# Mutations in a Minibinder for a YgjP-like Protein

The target was a YgjP-like metallopeptidase domain-containing protein from *Ferrovum* sp.

Target sequence: MRLSLDSGPTRLEGEVLYLNPGRGDITVALQRWYQAQALPFFLPRVAHYAGQLGVPLPAVALSNARRRWGSCHARGMIRLNWRLLKASLAEMDYVIAHEVAHLRHMNHGPTFRETLQCLYPNHAEAHRTLRERGFLYHAF

Starting binder sequence: MDEAEILFKYLSKKLKIIDKFSEKNRKLVAEFEEAMSSGGSNSKKYKKVYAKMEEFSTDFLSELEGANEYYEKQFEASEKKKKKKKKKK

Here is the predicted structure of the unmutated complex.
């Protein structure tokens, strides 16, 4: 995939991303485009885990937080760091399963841990690799 | 190959697949939002969209598996090289 600057709408055509930064920073414009791809990518996985848990699909929003990969509000909104788009599928699914488990259990007690284990048995390994690799996902 | 280069190649492969599925995904997201707005989580419309999302998720992940396997293998190899260099220094 190649990058080309353009005054038209930001779009992917073939192997070329035509990016319109306007007067703004190219890096910011590219991040905005990645963020627009992220939510459609995450939502089906949130639906998958919510379905396994037997709960309605929650509201999902993106986050630009530097210190966390996801969060779940007490009222059931999930926020996911857009940088998870860069992570492995296992790491992404771990974070999503973790936040979906909070729809039933707001604290990290035994019932939360049991729920997370059921949703994503490989959660410990994915958590470990995400801690080791997370700096790369933030640096880009 | 360094880790940033590995990540860039992985992301490039992933984004092409995301783009391939983007129209169907966009329609499903819009259909979900309409179902929630009009009938809520117990409506037939919502349950139908939910089932479509499950099927889409399965197909989508299947398409991504090759890119993900590439990333995991290349990153693991790069980490082993880094650990060897640290021990030598």
């Amino acid at each position: 995939m190649r990058l080309s600057l353009d005054s038209g709408p930001t779009r992917l055509e073939g192997e070329v991303l035509y990016l319109n930064p306007g007067r703004g920073d190219i890096t910011v414009a590219l991040q905005r485009w990645y963020q627009a791809q992220a939510l459609p990518f995450f939502l089906p996985r949130v639906a998958h885990y919510a379905g396994q848990l037997g709960v309605p699909l929650p509201a999902v929003a993106l986050s630009n937080a530097r210190r966390r990969w996801g969060s779940c509000h007490a009222r059931g909104m999930i926020r996911l760091n857009w940088r998870l788009l860069k992570a492995s599928l296992a790491e992404m699914d771990y974070v999503i399963a973790h936040e979906v488990a909070h729809l039933r259990h707001m604290n990290h007690g035994p019932t939360f841990r049991e729920t997370l284990q059921c949703l994503y048995p490989n959660h410990a390994e994915a958590h470990r690799t995400l801690r080791e690799r997370g700096f790369l996902y933030h640096a880009f | 190959m360094d880790e940033a280069e590995i990540l860039f190649k992985y992301l490039s492969k992933k984004l092409k697949i995301i783009d391939k599925f983007s129209e169907k995904n966009r329609k499903l997201v819009a259909e979900f939002e309409e179902a929630m707005s009009s009938g809520g989580s117990n409506s037939k419309k919502y349950k139908k969209v939910y089932a479509k999302m499950e099927e889409f998720s399965t197909d989508f992940l299947s398409e991504l598996e090759g890119a993900n396997e590439y990333y995991e293998k290349q990153f693991e190899a790069s980490e082993k090289k880094k650990k060897k260099k640290k021990k030598k220094k």

Every structure and every effect on binding described here was predicted by computation rather than measured.

## Along the second helix

The first candidate carried two binder mutations, Y46->V and L64->I. Y46 had hydrogen-bonded to the backbone of target L57, while L64 lay against target F41 and L89. Predicted affinity was far lower than for the parent, the best design so far, and no reliable complex emerged. Valine cannot make tyrosine's hydrogen bond, but either mutation could have been responsible.

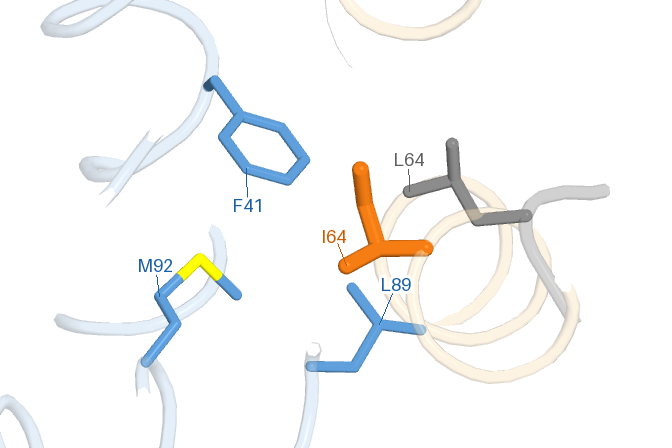
L64->I overlaid on the parent's pose near target F41, L89 and M92, with the old side chain gray, the new one orange and target residues blue. The close-ups each come from a single predicted structure, whose polar contacts are dashed; the discussion ignores those that don't recur across predictions.

F75->E replaced a ring resting on target R133 and L136. The candidate was a far poorer predicted binder and could not be placed with confidence. Despite the nearby arginine, this patch probably needed nonpolar cover.

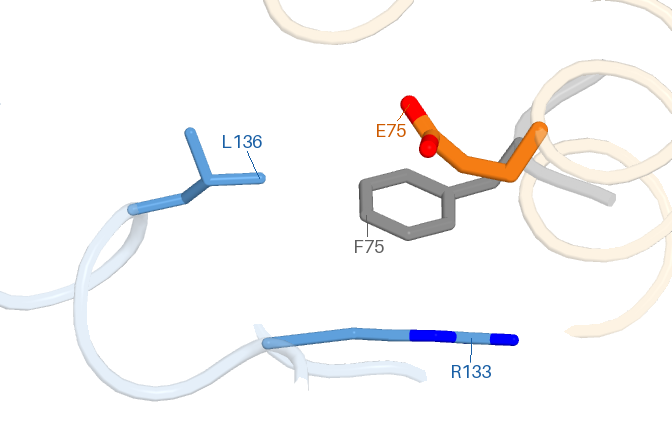
F75->E overlaid on the parent's pose near target R133 and L136.

S57->A removed a hydroxyl that hydrogen-bonded to target R45. Predicted affinity was lower. Alanine only grazed target P44, which presumably did not repay the lost bond.

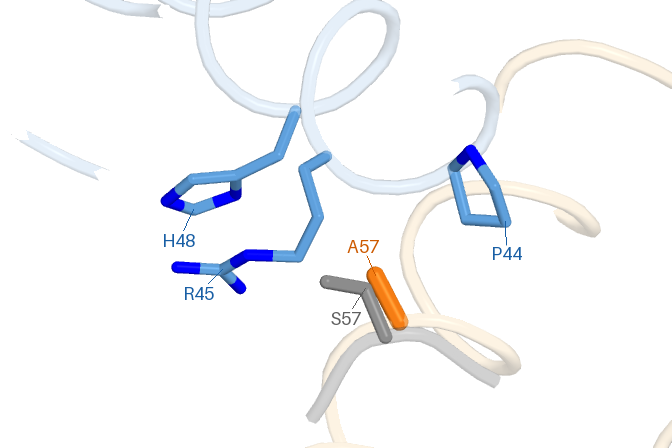
S57->A near target P44, R45 and H48.

E54->T and E72->R came together. E54 had hydrogen-bonded to target H48, and E72 had formed a hydrogen bond with target S88 and a salt bridge with R133. This was a far poorer predicted binder, with no dependable placement. Reversing the charge beside target R133 was a plausible cause, although the pairing left that open.

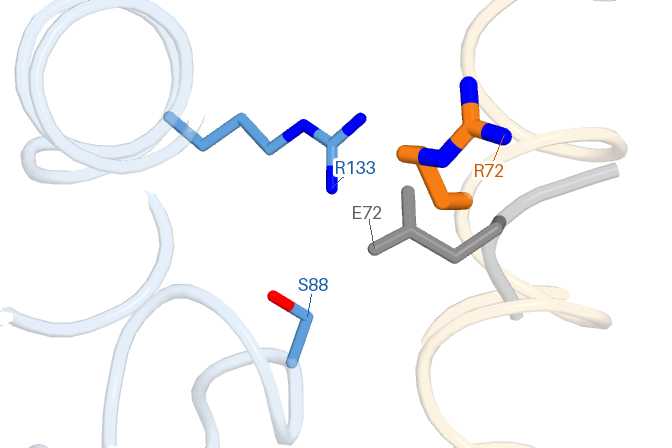
E72->R overlaid on the parent's pose near target S88 and R133.

## Across the two helices

L11->A shortened a first-helix side chain lying against target Y34 and K86. Predicted affinity was lower. Alanine reached only Y34, while binder L15 lost that tyrosine and binder D19 lost target L12. Leucine's bulk probably helped seat this stretch of helix.

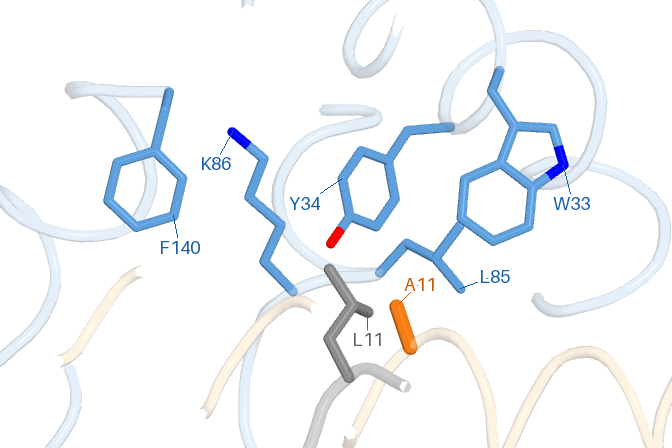
L11->A near target W33, Y34, L85, K86 and F140.

The next candidate combined M36->Q and Y50->S. M36 had no persistent target contact, whereas Y50 lay against target A47 and G51 and hydrogen-bonded to their backbone. The result was a far better predicted binder and became the parent. Q36 hydrogen-bonded to the backbone of target L57, S50 made no lasting contact, and binder M53 moved from target A47 to P44. The new bond, the removal of a bulky ring, or both may have helped.

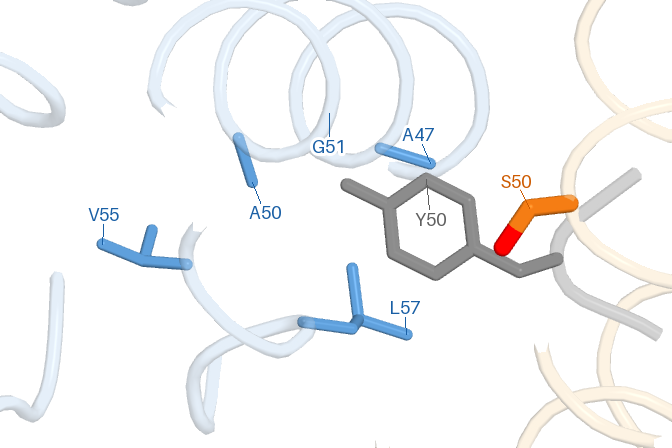
Y50->S near target A47, A50, G51, V55 and L57.

E72->R was then made alone, replacing the partner of target S88 and R133. Predicted affinity was far lower. The arginine found no stable partner and the binder shifted, its E3 and L7 leaving target L136 as its F21 and N25 met target F41. Repulsion from target R133 in place of a salt bridge was the likely reason.

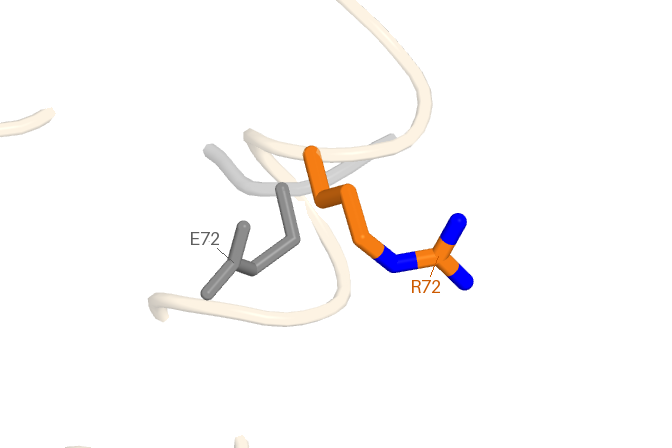
E72->R with the old binder overlaid on the new pose, where no target residue is near enough to be drawn.

E54->I and F56->Q altered the residues that hydrogen-bonded to target H48 and covered target P44, respectively. The candidate was a poorer predicted binder. I54 touched target A47, Q56 disengaged, and binder N25 and Q36 lost their bonds to the target backbone. New nonpolar contacts elsewhere apparently did not compensate, and neither mutation could be singled out.

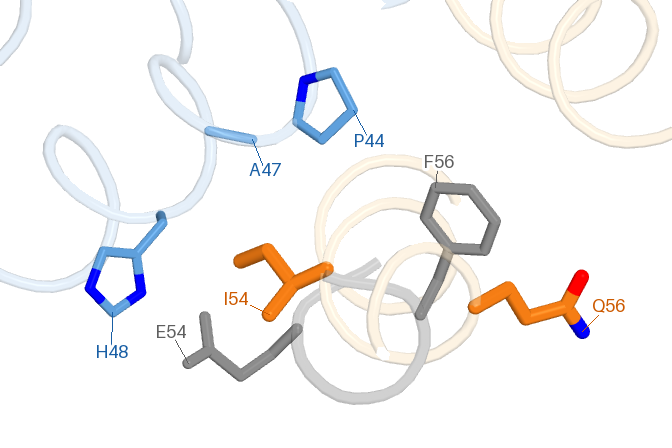
E54->I and F56->Q near target P44, A47 and H48.

Y10->T was paired with E79->R. Y10 had rested on target A87 and S88 and hydrogen-bonded to the A87 backbone, while E79 sat near the like-charged target E132. Predicted affinity was far lower. Neither new residue held a target contact, and binder K14 lost target F41. Threonine was probably too short to replace tyrosine, though the arginine may also have cost something.

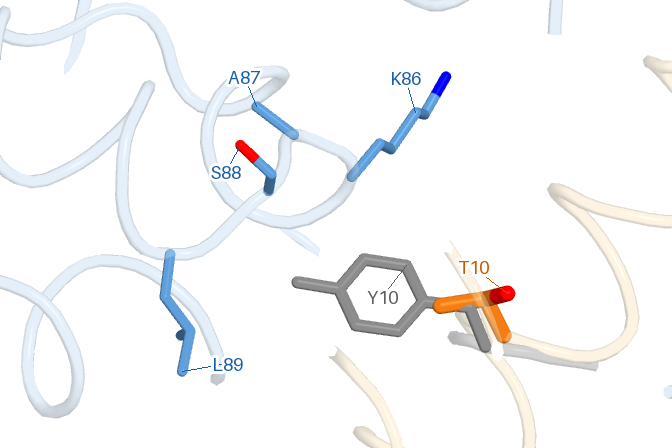
Y10->T near target K86, A87, S88 and L89.

L7->H changed a residue nestled among target K86, L136 and Y137. It gave a far poorer predicted binder. Histidine kept these neighbours and even hydrogen-bonded to the K86 backbone, so the contacts alone did not explain the drop. Burying a polar ring in a largely nonpolar site may have been costly.

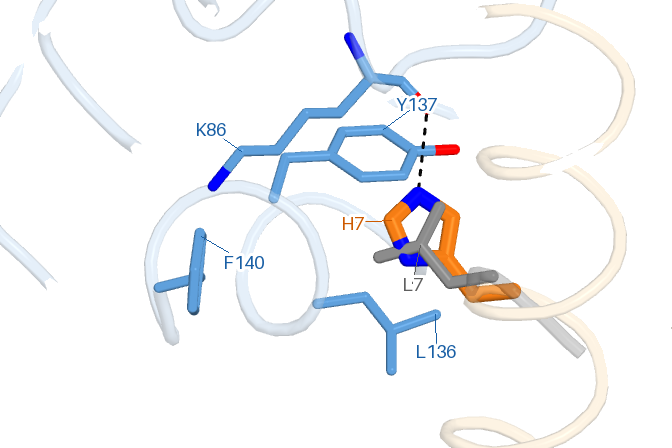
L7->H near target K86, L136, Y137 and F140.

D19->N neutralized a side chain touching target L12. Predicted affinity was higher, and this candidate became the parent. Asparagine kept the contact and added a hydrogen bond to the L12 backbone, while binder L7 gained target F140. An amide, which can donate hydrogen bonds, probably suited this spot better than a carboxylate.

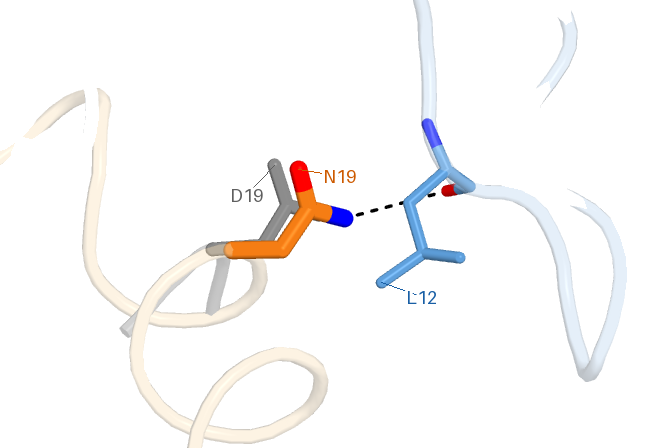
D19->N beside target L12.

V29->T and F75->M followed, at positions resting on target L43 and on target R133 and L136, respectively. The candidate was a better predicted binder and was carried forward. T29 only brushed L43, M75 kept both of phenylalanine's partners, and binder E79 gained a salt bridge to target R133, although binder K83 approached the like-charged target R128. Unlike glutamate, methionine preserved nonpolar cover at position 75, but the gain could not be assigned to either mutation.

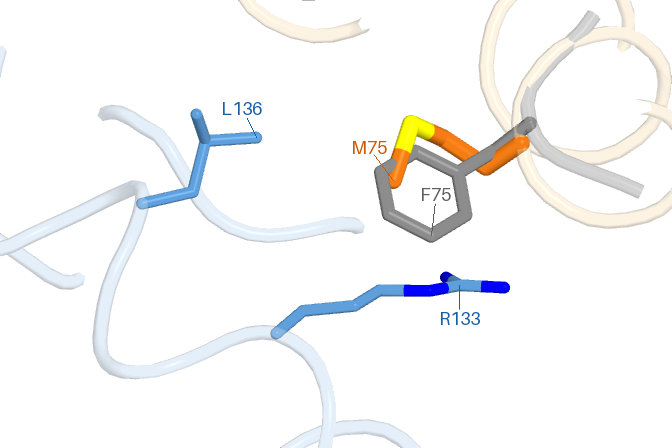
F75->M near target R133 and L136.

## The middle of the second helix

S57->H and N68->E were introduced together. S57 had hydrogen-bonded to target R45, and N68 had touched target L89 and bonded to its backbone. Predicted affinity was lower. E68 preserved those interactions, but H57 merely skimmed target P44 and R45, and binder L7, Y10 and L11 lost contacts around target L85 to A87. As with alanine, the missing bond at position 57 may have mattered, though a cost from E68 remained possible.

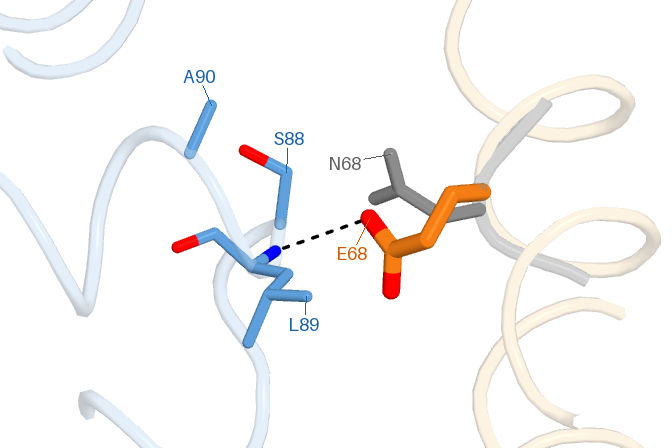
N68->E near target S88, L89 and A90.

L61->Q made a side chain lying along target R45 polar. This candidate was a far poorer predicted binder. Glutamine scarcely met target R45 and L89, and binder S12, N19 and S41 lost interactions farther away. Leucine probably steadied the interface by covering the hydrocarbon portion of the arginine.

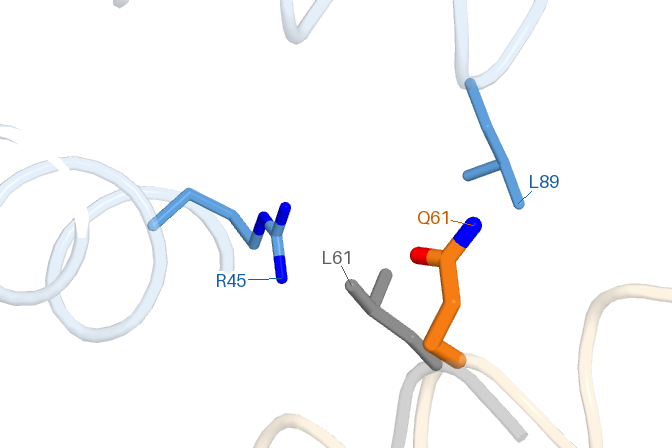
L61->Q near target R45 and L89.

## The first helix and the target's N-terminal region

S22->F enlarged a residue with no regular target contact. Predicted affinity was far lower. The ring met target Q37, but binder L15 lost that residue, binder F8 left target F140, and binder N19 lost its bond to target L12. The added bulk seems to have unseated the helix.

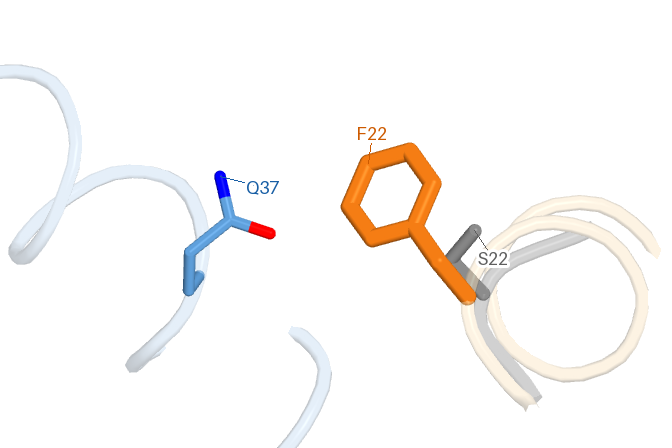
S22->F beside target Q37.

S12->Y replaced a serine hydrogen-bonded to the backbone of target M1. The candidate was a poorer predicted binder. Tyrosine touched target M1 and E15 and hydrogen-bonded to E15, but the backbone bond disappeared and binder L11 left target L85. The smaller residue may have allowed a closer fit.

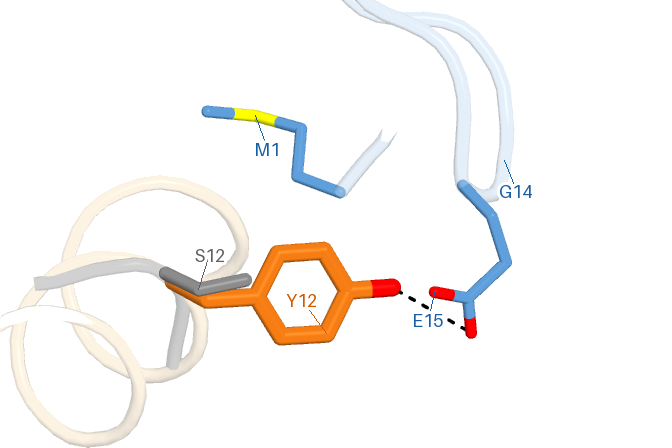
S12->Y near target M1, G14 and E15.

## The interface as a whole

The best design carried D19->N, V29->T, M36->Q, Y50->S and F75->M. It was a far better predicted binder than the starting design, with a confidently modelled interface.

Final binder sequence: MDEAEILFKYLSKKLKIINKFSEKNRKLTAEFEEAQSSGGSNSKKYKKVSAKMEEFSTDFLSELEGANEYYEKQMEASEKKKKKKKKKK

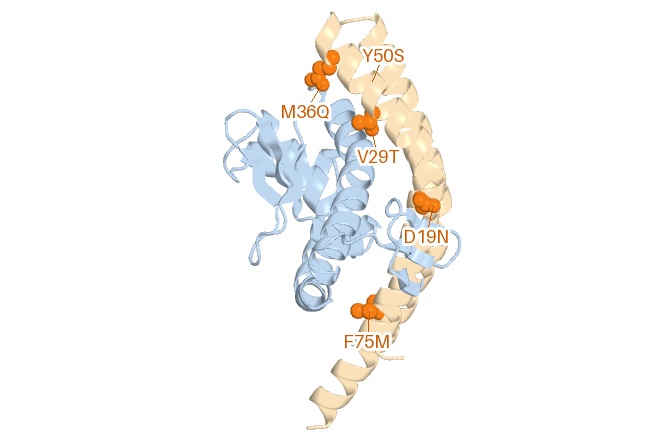
The final complex, with the target pale blue, the binder pale orange and side chains that differ from the start shown as orange spheres.

The predictions favored nonpolar side chains at binder positions 7, 11, 61 and 75: leucine against target K86, L136 and Y137, against L85 and K86, and along R45, and methionine or phenylalanine over R133 and L136. Among polar residues, they favored binder E72 beside target S88 and R133, S57 beside target R45, and S12 and N19 bonding to the backbone of target M1 and L12. Binder Q36 and S50 were favored as a pair. Support for keeping binder Y10, Y46, E54, F56, L64 and N68 was weaker, because each was changed only alongside another residue.

The predictions disfavored positive charge at binder position 72, polar substitutions at 7, 61 and 75, truncation at 11, and aromatic bulk at 12 and 22, even where a replacement made new contacts of its own.